# Changing an antibody Fv against the bacterial protein ssr1258

How can a binder grip a surface where hydrophobic side chains lie among glutamates and exposed backbone? The bacterial UPF0150 protein ssr1258 posed this problem across a helix and its neighbouring strands and loops. All structures and binding effects described here were model predictions and should not be taken as experimental results.

Target: MNKQEFYVLIERDEDGIYIGEVPQLKACYSQGETIDELMQNIREVIELCLEEIELESTSEFIGIQKVVV

Starting Fv: VH: EVQLVQSGAEVKKPGESLKISCKASGYTFTSHLIGWVRQMPGKGLEWMGIINPKRDVIRYSPSFQGQVTISADKSISTAYLQWSSLKASDTAMYYCARIEREHRVIDYWGQGTLVTVSS VL: DIQMTQSPSSLSASVGDRVTITCQASQDIRKNLNWYQQKPGKAPKLLIYDASSLHTGVPSRFSGSGSGTDFTLTISSLQPEDIATYYCQQGFDLTQFTFGQGTKVEIK

Computed backbone of the complex, before any changes:
Amino acid sequence: MNKQEFYVLIERDEDGIYIGEVPQLKACYSQGETIDELMQNIREVIELCLEEIELESTSEFIGIQKVVV
Amino acid sequence: EVQLVQSGAEVKKPGESLKISCKASGYTFTSHLIGWVRQMPGKGLEWMGIINPKRDVIRYSPSFQGQVTISADKSISTAYLQWSSLKASDTAMYYCARIEREHRVIDYWGQGTLVTVSS
Amino acid sequence: DIQMTQSPSSLSASVGDRVTITCQASQDIRKNLNWYQQKPGKAPKLLIYDASSLHTGVPSRFSGSGSGTDFTLTISSLQPEDIATYYCQQGFDLTQFTFGQGTKVEIK
């Protein structure tokens, strides 16, 4: 089974709403009142944002690193 | 020039089925999302749902989940909205809408299809 | 869902007047706020996207501003052809767009 893996960057806003953004896709973000709800909603948004049945990557996602300044 | 041309007005009785169409032209049909908007007589605009015609992925507004079916046939660049059993409360103008993904905006609208449901 | 509240519900103004319509979102929607114009008996058409960007062909007397929860559509000098109902719409939630209730603009 071919799987497409996406990463979700999650933040919580001032109203306590979870916002998720998928850096691998243009303008792919969603929200939820809980992380579980966010993950369900972001899955649906990913499906709406995908233009191809199979993603052809021109770059490999390696990770996210925090830097403190 | 982008165009969304909807099927003509319909007069129906309660309990009848209906499928209305929205034919797109002037762009690659699968490059954009398509949505549907209801406008009841004298009322504002109500979002019904959206389809990604490339992947056949559909999301309904909660108010319309189970009430209508949204579909598309990409071989003829056409989106559909259908009811299995119409109610008098389905009397409204229905617009198809092209959604641009990046700005999440309706950049083109169909001309509308008036559906009248009465006994 | 994200509720959109427009003010006023209707207004009447003279040709040449500056007209301001406001739209308030029930939560922060960043700049994902779009404005549509619907003339009587016609389909809506896009005026403004991303809060302040004019759609192609829209007269420069239309402008939009705002971010977060508070947004404004301005017509700098009202013209007779601007008689319409104006709607705001949030695009922040791609799975559930919502519209304001509309603002009817008339010439007095």

Numbering runs sequentially along each chain. Binder residues are marked VH or VL, and all others belong to the target. Each design was made from, and compared with, the parent, meaning the best design up to then.

## VH R101I

VH Arg101, in CDR-H3, hydrogen-bonded to the Leu48 backbone, lay against Cys49 and formed a salt bridge with Glu51. With isoleucine there, predicted binding was essentially unchanged, and the parent stayed. Isoleucine only grazed the target, and the bridge from VH Arg55 to Glu47 also vanished, so these polar contacts seemed dispensable.

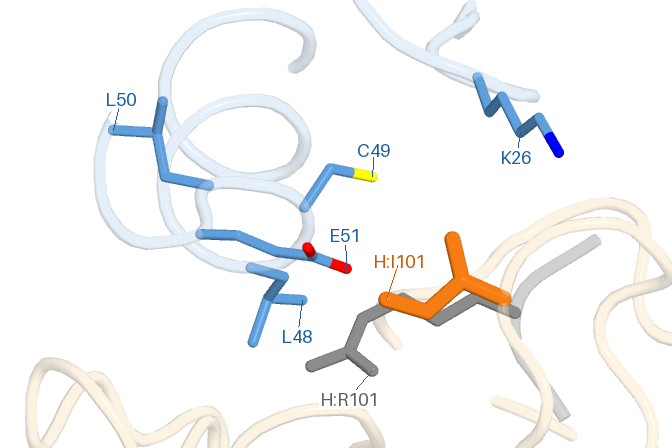
VH R101I beside target Lys26, Leu48, Cys49 and Glu51, with the old side chain gray, the new one orange and target residues blue. These views use one predicted model apiece and draw its polar contacts as dashes; only those that persist from model to model count as bonds in the text.

## VH R59N/VL T95K

VH Arg59, in CDR-H2, formed a salt bridge with Glu44, while VL Thr95, in CDR-L3, brushed Glu44, Val45 and Leu48. This design ranked higher and became the parent. VH Asn59 hydrogen-bonded to Glu44, and VL Lys95 took over the salt bridge, rested against Val45 and hydrogen-bonded to Asn41. Lysine's long, charged side chain probably suited this helix face, although neither change was tested alone.

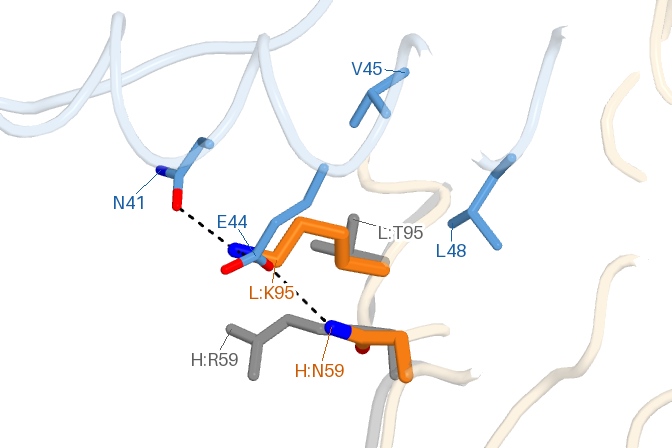
VH R59N/VL T95K near target Asn41, Glu44, Val45 and Leu48.

## VL L94W

VL Leu94, in CDR-L3, made hydrophobic contact with Leu48. Tryptophan was predicted to be severely damaging and was dropped. The complex could not be modelled reliably, perhaps because the indole ring was too large for the space beside the helix.

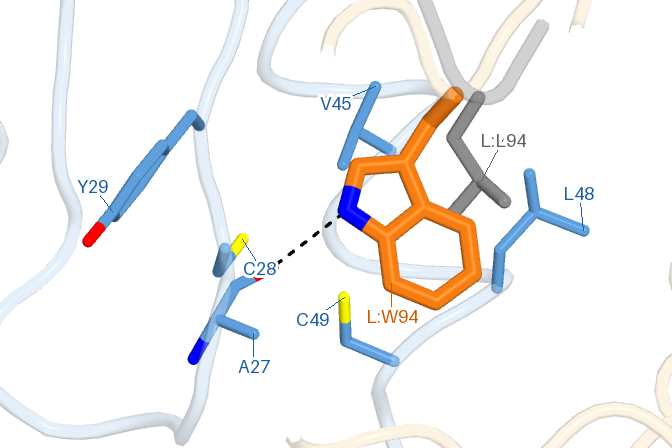
VL L94W near target Ala27, Tyr29, Val45, Leu48 and Cys49.

## VL D28N

VL Asp28, in CDR-L1, made only glancing contact with Asp15. Asparagine was predicted to be tolerated, without gain, and was not kept. It had no consistent target contact, suggesting that charge mattered little at this edge.

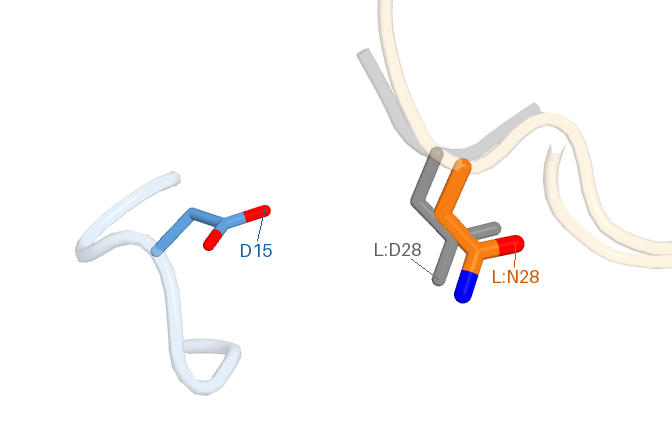
VL D28N beside target Asp15.

## VH N52E/VL L94M

VH Asn52, in CDR-H2, hydrogen-bonded to the backbone of Glu47, Leu48 and Leu50, while VL Leu94 touched the Leu48 side chain. The pair gave a poorer predicted binder and was discarded. VL Met94 reached Leu48 and Cys49, but VH Glu52 lost the backbone bonds, and VH Arg55 lost its bridge to Glu47. A carboxylate cannot donate hydrogen bonds to backbone carbonyls, a plausible cause, though methionine may have contributed.

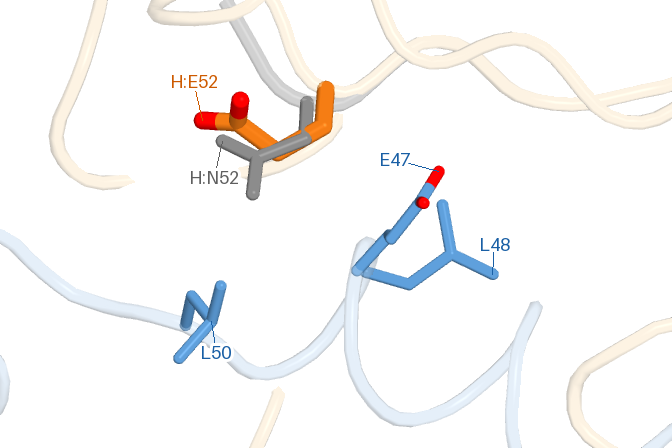
VH N52E near target Glu47, Leu48 and Leu50.

## VH I50P/VL L94V

VH Ile50, in CDR-H2, and VL Leu94 both pressed against Leu48. Predicted affinity decreased sharply, so the parent stood. No trustworthy binding geometry emerged. Proline may have distorted its strand, or valine may have been too short; the paired changes left this open.

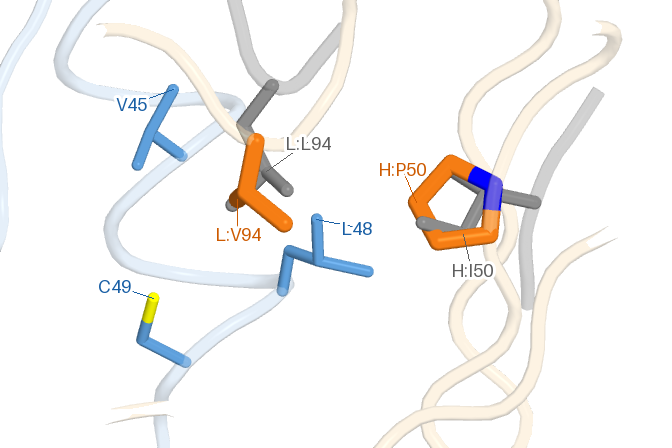
VH I50P/VL L94V near target Val45, Leu48 and Cys49.

## VH E102G

VH Glu102, in CDR-H3, lay against Lys26 and formed a salt bridge with it. The glycine design ranked far lower and was rejected. Its placement on the target was uncertain. Glycine removed the charge partner for Lys26 and may also have loosened the loop.

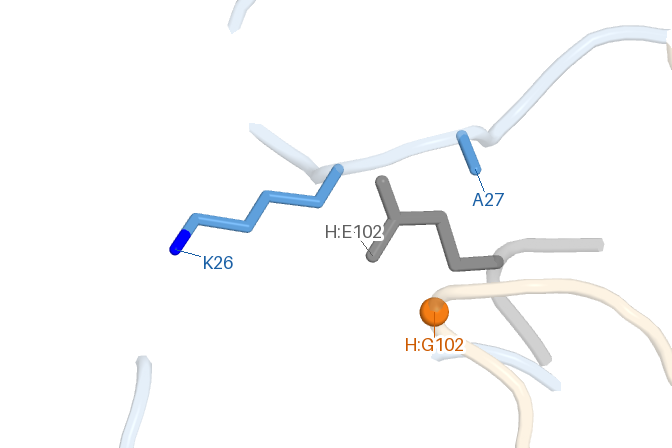
VH E102G beside target Lys26 and Ala27.

## VL R30Y

VL Arg30, in CDR-L1, formed a salt bridge with Glu11. Tyrosine left predicted affinity about the same and was not adopted. The ring found no lasting contact, so the lost bridge probably contributed little, as is common for exposed ion pairs.

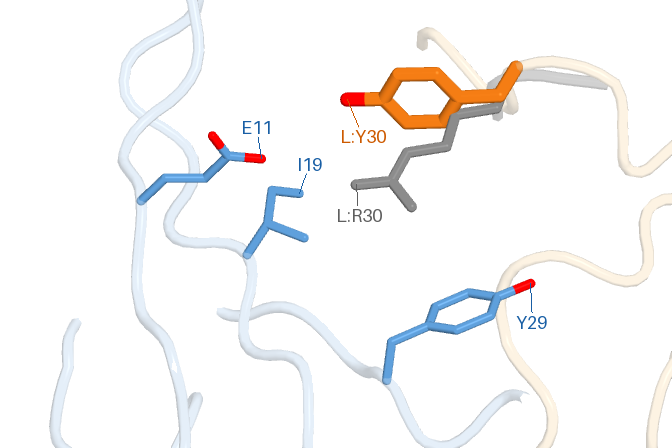
VL R30Y near target Glu11, Ile19 and Tyr29.

## VH K54P

VH Lys54, in CDR-H2, lay along Glu51 and Glu52 and formed a salt bridge with the latter. Predicted binding was stronger with proline, which was carried forward. Proline still touched both glutamates but gave up the bridge, so contacts did not explain the gain. Its ring may have stiffened the loop bearing VH Asn52.

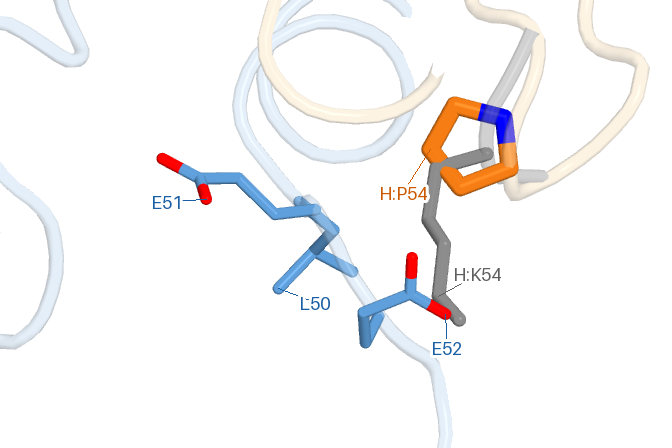
VH K54P beside target Leu50, Glu51 and Glu52.

## VL F92L

VL Phe92, in CDR-L3, rested on the strand residues Tyr29 and Gln31. Leucine ranked lower and was set aside. It scarcely reached either residue, and Tyr29 lost hydrogen bonds from VH Arg104 and VL Asn32, although other contacts appeared nearby. The broad aromatic ring probably covered this surface better.

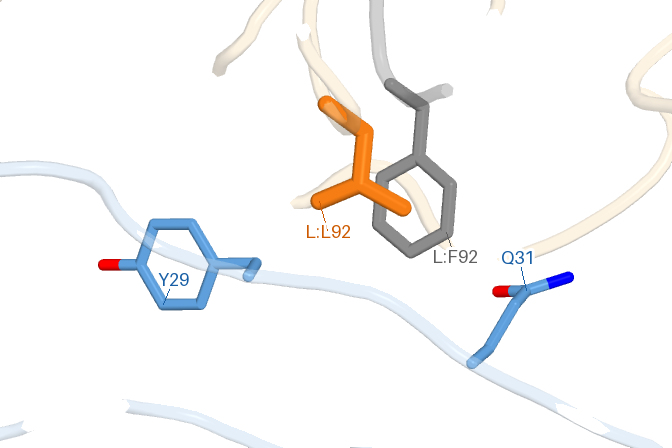
VL F92L beside target Tyr29 and Gln31.

## VH L33F/N59S

VH Leu33, in CDR-H1, touched Leu48, and VH Asn59 hydrogen-bonded to Glu44. Predicted binding was weaker, and neither change was kept. Both new residues contacted Leu48, but the Glu44 bond disappeared, as did backbone bonds from VH Asn52 to Glu47 and VH Arg101 to Leu48. Phenylalanine may have crowded the helix, or serine may have fallen short of Glu44.

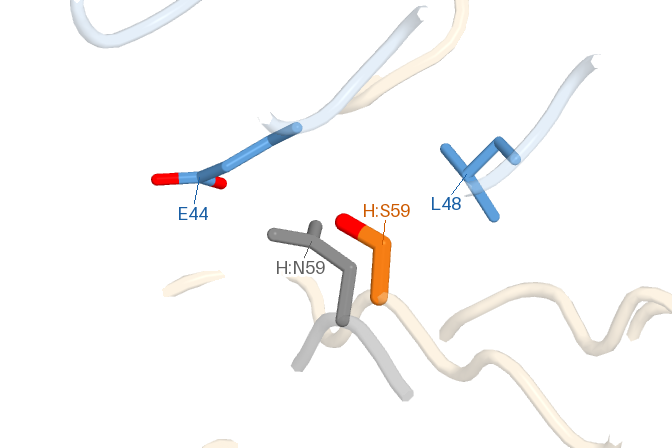
VH N59S near target Glu44 and Leu48.

## VH I50F/N52R

VH Ile50 sat against Leu48, and VH Asn52 bonded to the backbone around it. This design was a much poorer predicted binder and went no further. Both replacements touched Leu48, and VH Arg52 still bonded to the Glu47 and Leu50 backbone, though not to that of Leu48. VH Leu33, VH Arg55 and VH Val57 all lost contacts, suggesting that the added bulk, from either change or both, displaced its neighbours.

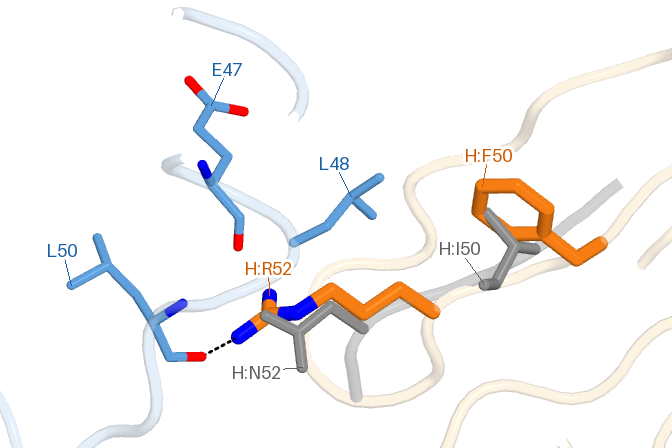
VH I50F/N52R near target Glu47, Leu48 and Leu50.

## VH N52F

Here VH Asn52, with its bonds to the Glu47, Leu48 and Leu50 backbone, was changed alone. Predicted affinity decreased greatly, and the parent was retained. Phenylalanine lay against Leu48 and Leu50 but made no hydrogen bonds. Together with the glutamate and arginine designs, this suggested that the end of the helix needed a compact hydrogen-bond donor.

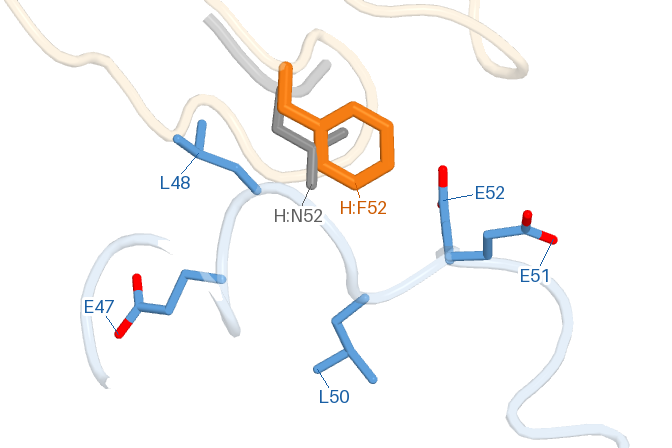
VH N52F near target Glu47, Leu48, Leu50, Glu51 and Glu52.

## VL Q27Y

VL Gln27, in CDR-L1, hydrogen-bonded to Gln31. The tyrosine design ranked level with the parent and did not replace it. Tyrosine bonded to Asp13 and touched Ile17, while VL Asp93 picked up Gln31, apparently an even exchange.

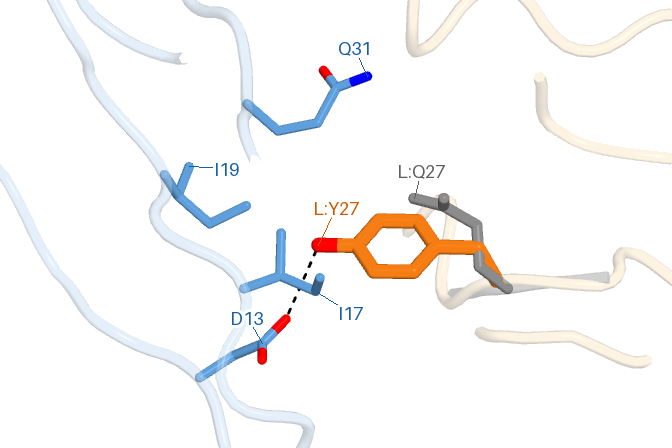
VL Q27Y near target Asp13, Ile17, Ile19 and Gln31.

## VL D28S/D93E

Neither VL Asp28 nor VL Asp93, in CDR-L3, held a persistent target contact in the parent. The pair was predicted to be advantageous and was kept. VL Ser28 only skimmed Asp13 and Asp15, whereas VL Glu93 hydrogen-bonded to Ser30 and Gln31, including the Gln31 backbone. VL Phe92 gained contact with Ile19, while VH Leu33 lost Leu48 and VH Arg101 lost Cys49. Glutamate's extra methylene plausibly brought the strand within reach, but its effect was not separated from serine's.

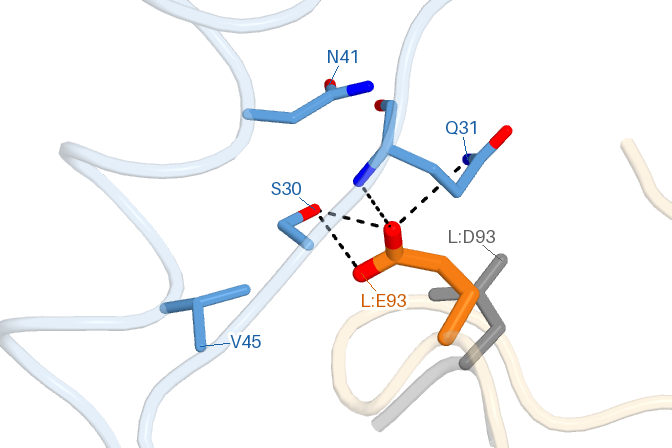
VL D93E near target Ser30, Gln31, Asn41 and Val45.

## The resulting Fv

The best design combined VH K54P/R59N with VL D28S/D93E/T95K. It ranked far higher than the start, with moderate confidence in its modelled interface, where the framework residue VH Lys74 now formed a salt bridge with Glu52.

Final Fv: VH: EVQLVQSGAEVKKPGESLKISCKASGYTFTSHLIGWVRQMPGKGLEWMGIINPPRDVINYSPSFQGQVTISADKSISTAYLQWSSLKASDTAMYYCARIEREHRVIDYWGQGTLVTVSS VL: DIQMTQSPSSLSASVGDRVTITCQASQSIRKNLNWYQQKPGKAPKLLIYDASSLHTGVPSRFSGSGSGTDFTLTISSLQPEDIATYYCQQGFELKQFTFGQGTKVEIK

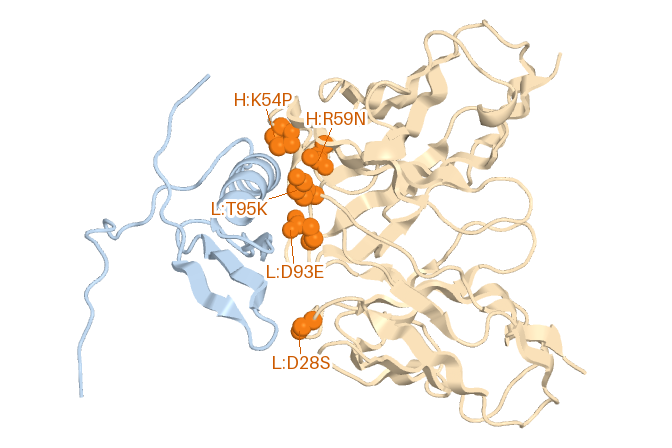
The final complex, with the target pale blue, the binder pale orange and side chains that differ from the start as orange spheres.

## What this target wants from a binder

The predictions favored medium-sized aliphatic side chains around target Leu48, as at VH Ile50 and VL Leu94, and a compact amide at VH Asn52 to meet the adjacent backbone. They also favored an aromatic ring at VL 92 over Tyr29 and Gln31, and glutamate at VH 102 facing Lys26.

Predicted gains came with proline at VH 54, with VL Lys95 and VH Asn59 together at Glu44, and with VL Glu93 reaching Ser30 and Gln31 in a design that also carried VL Ser28. Salt bridges were unequal: those from VH Arg101 and VL Arg30 could be lost at little predicted cost, and VL 27 and VL 28 also tolerated change.

The predictions argued against adding bulk around Leu48, replacing VH Asn52 with a charged or aromatic residue, swapping the VL Phe92 ring for leucine, or stripping VH Glu102 to glycine.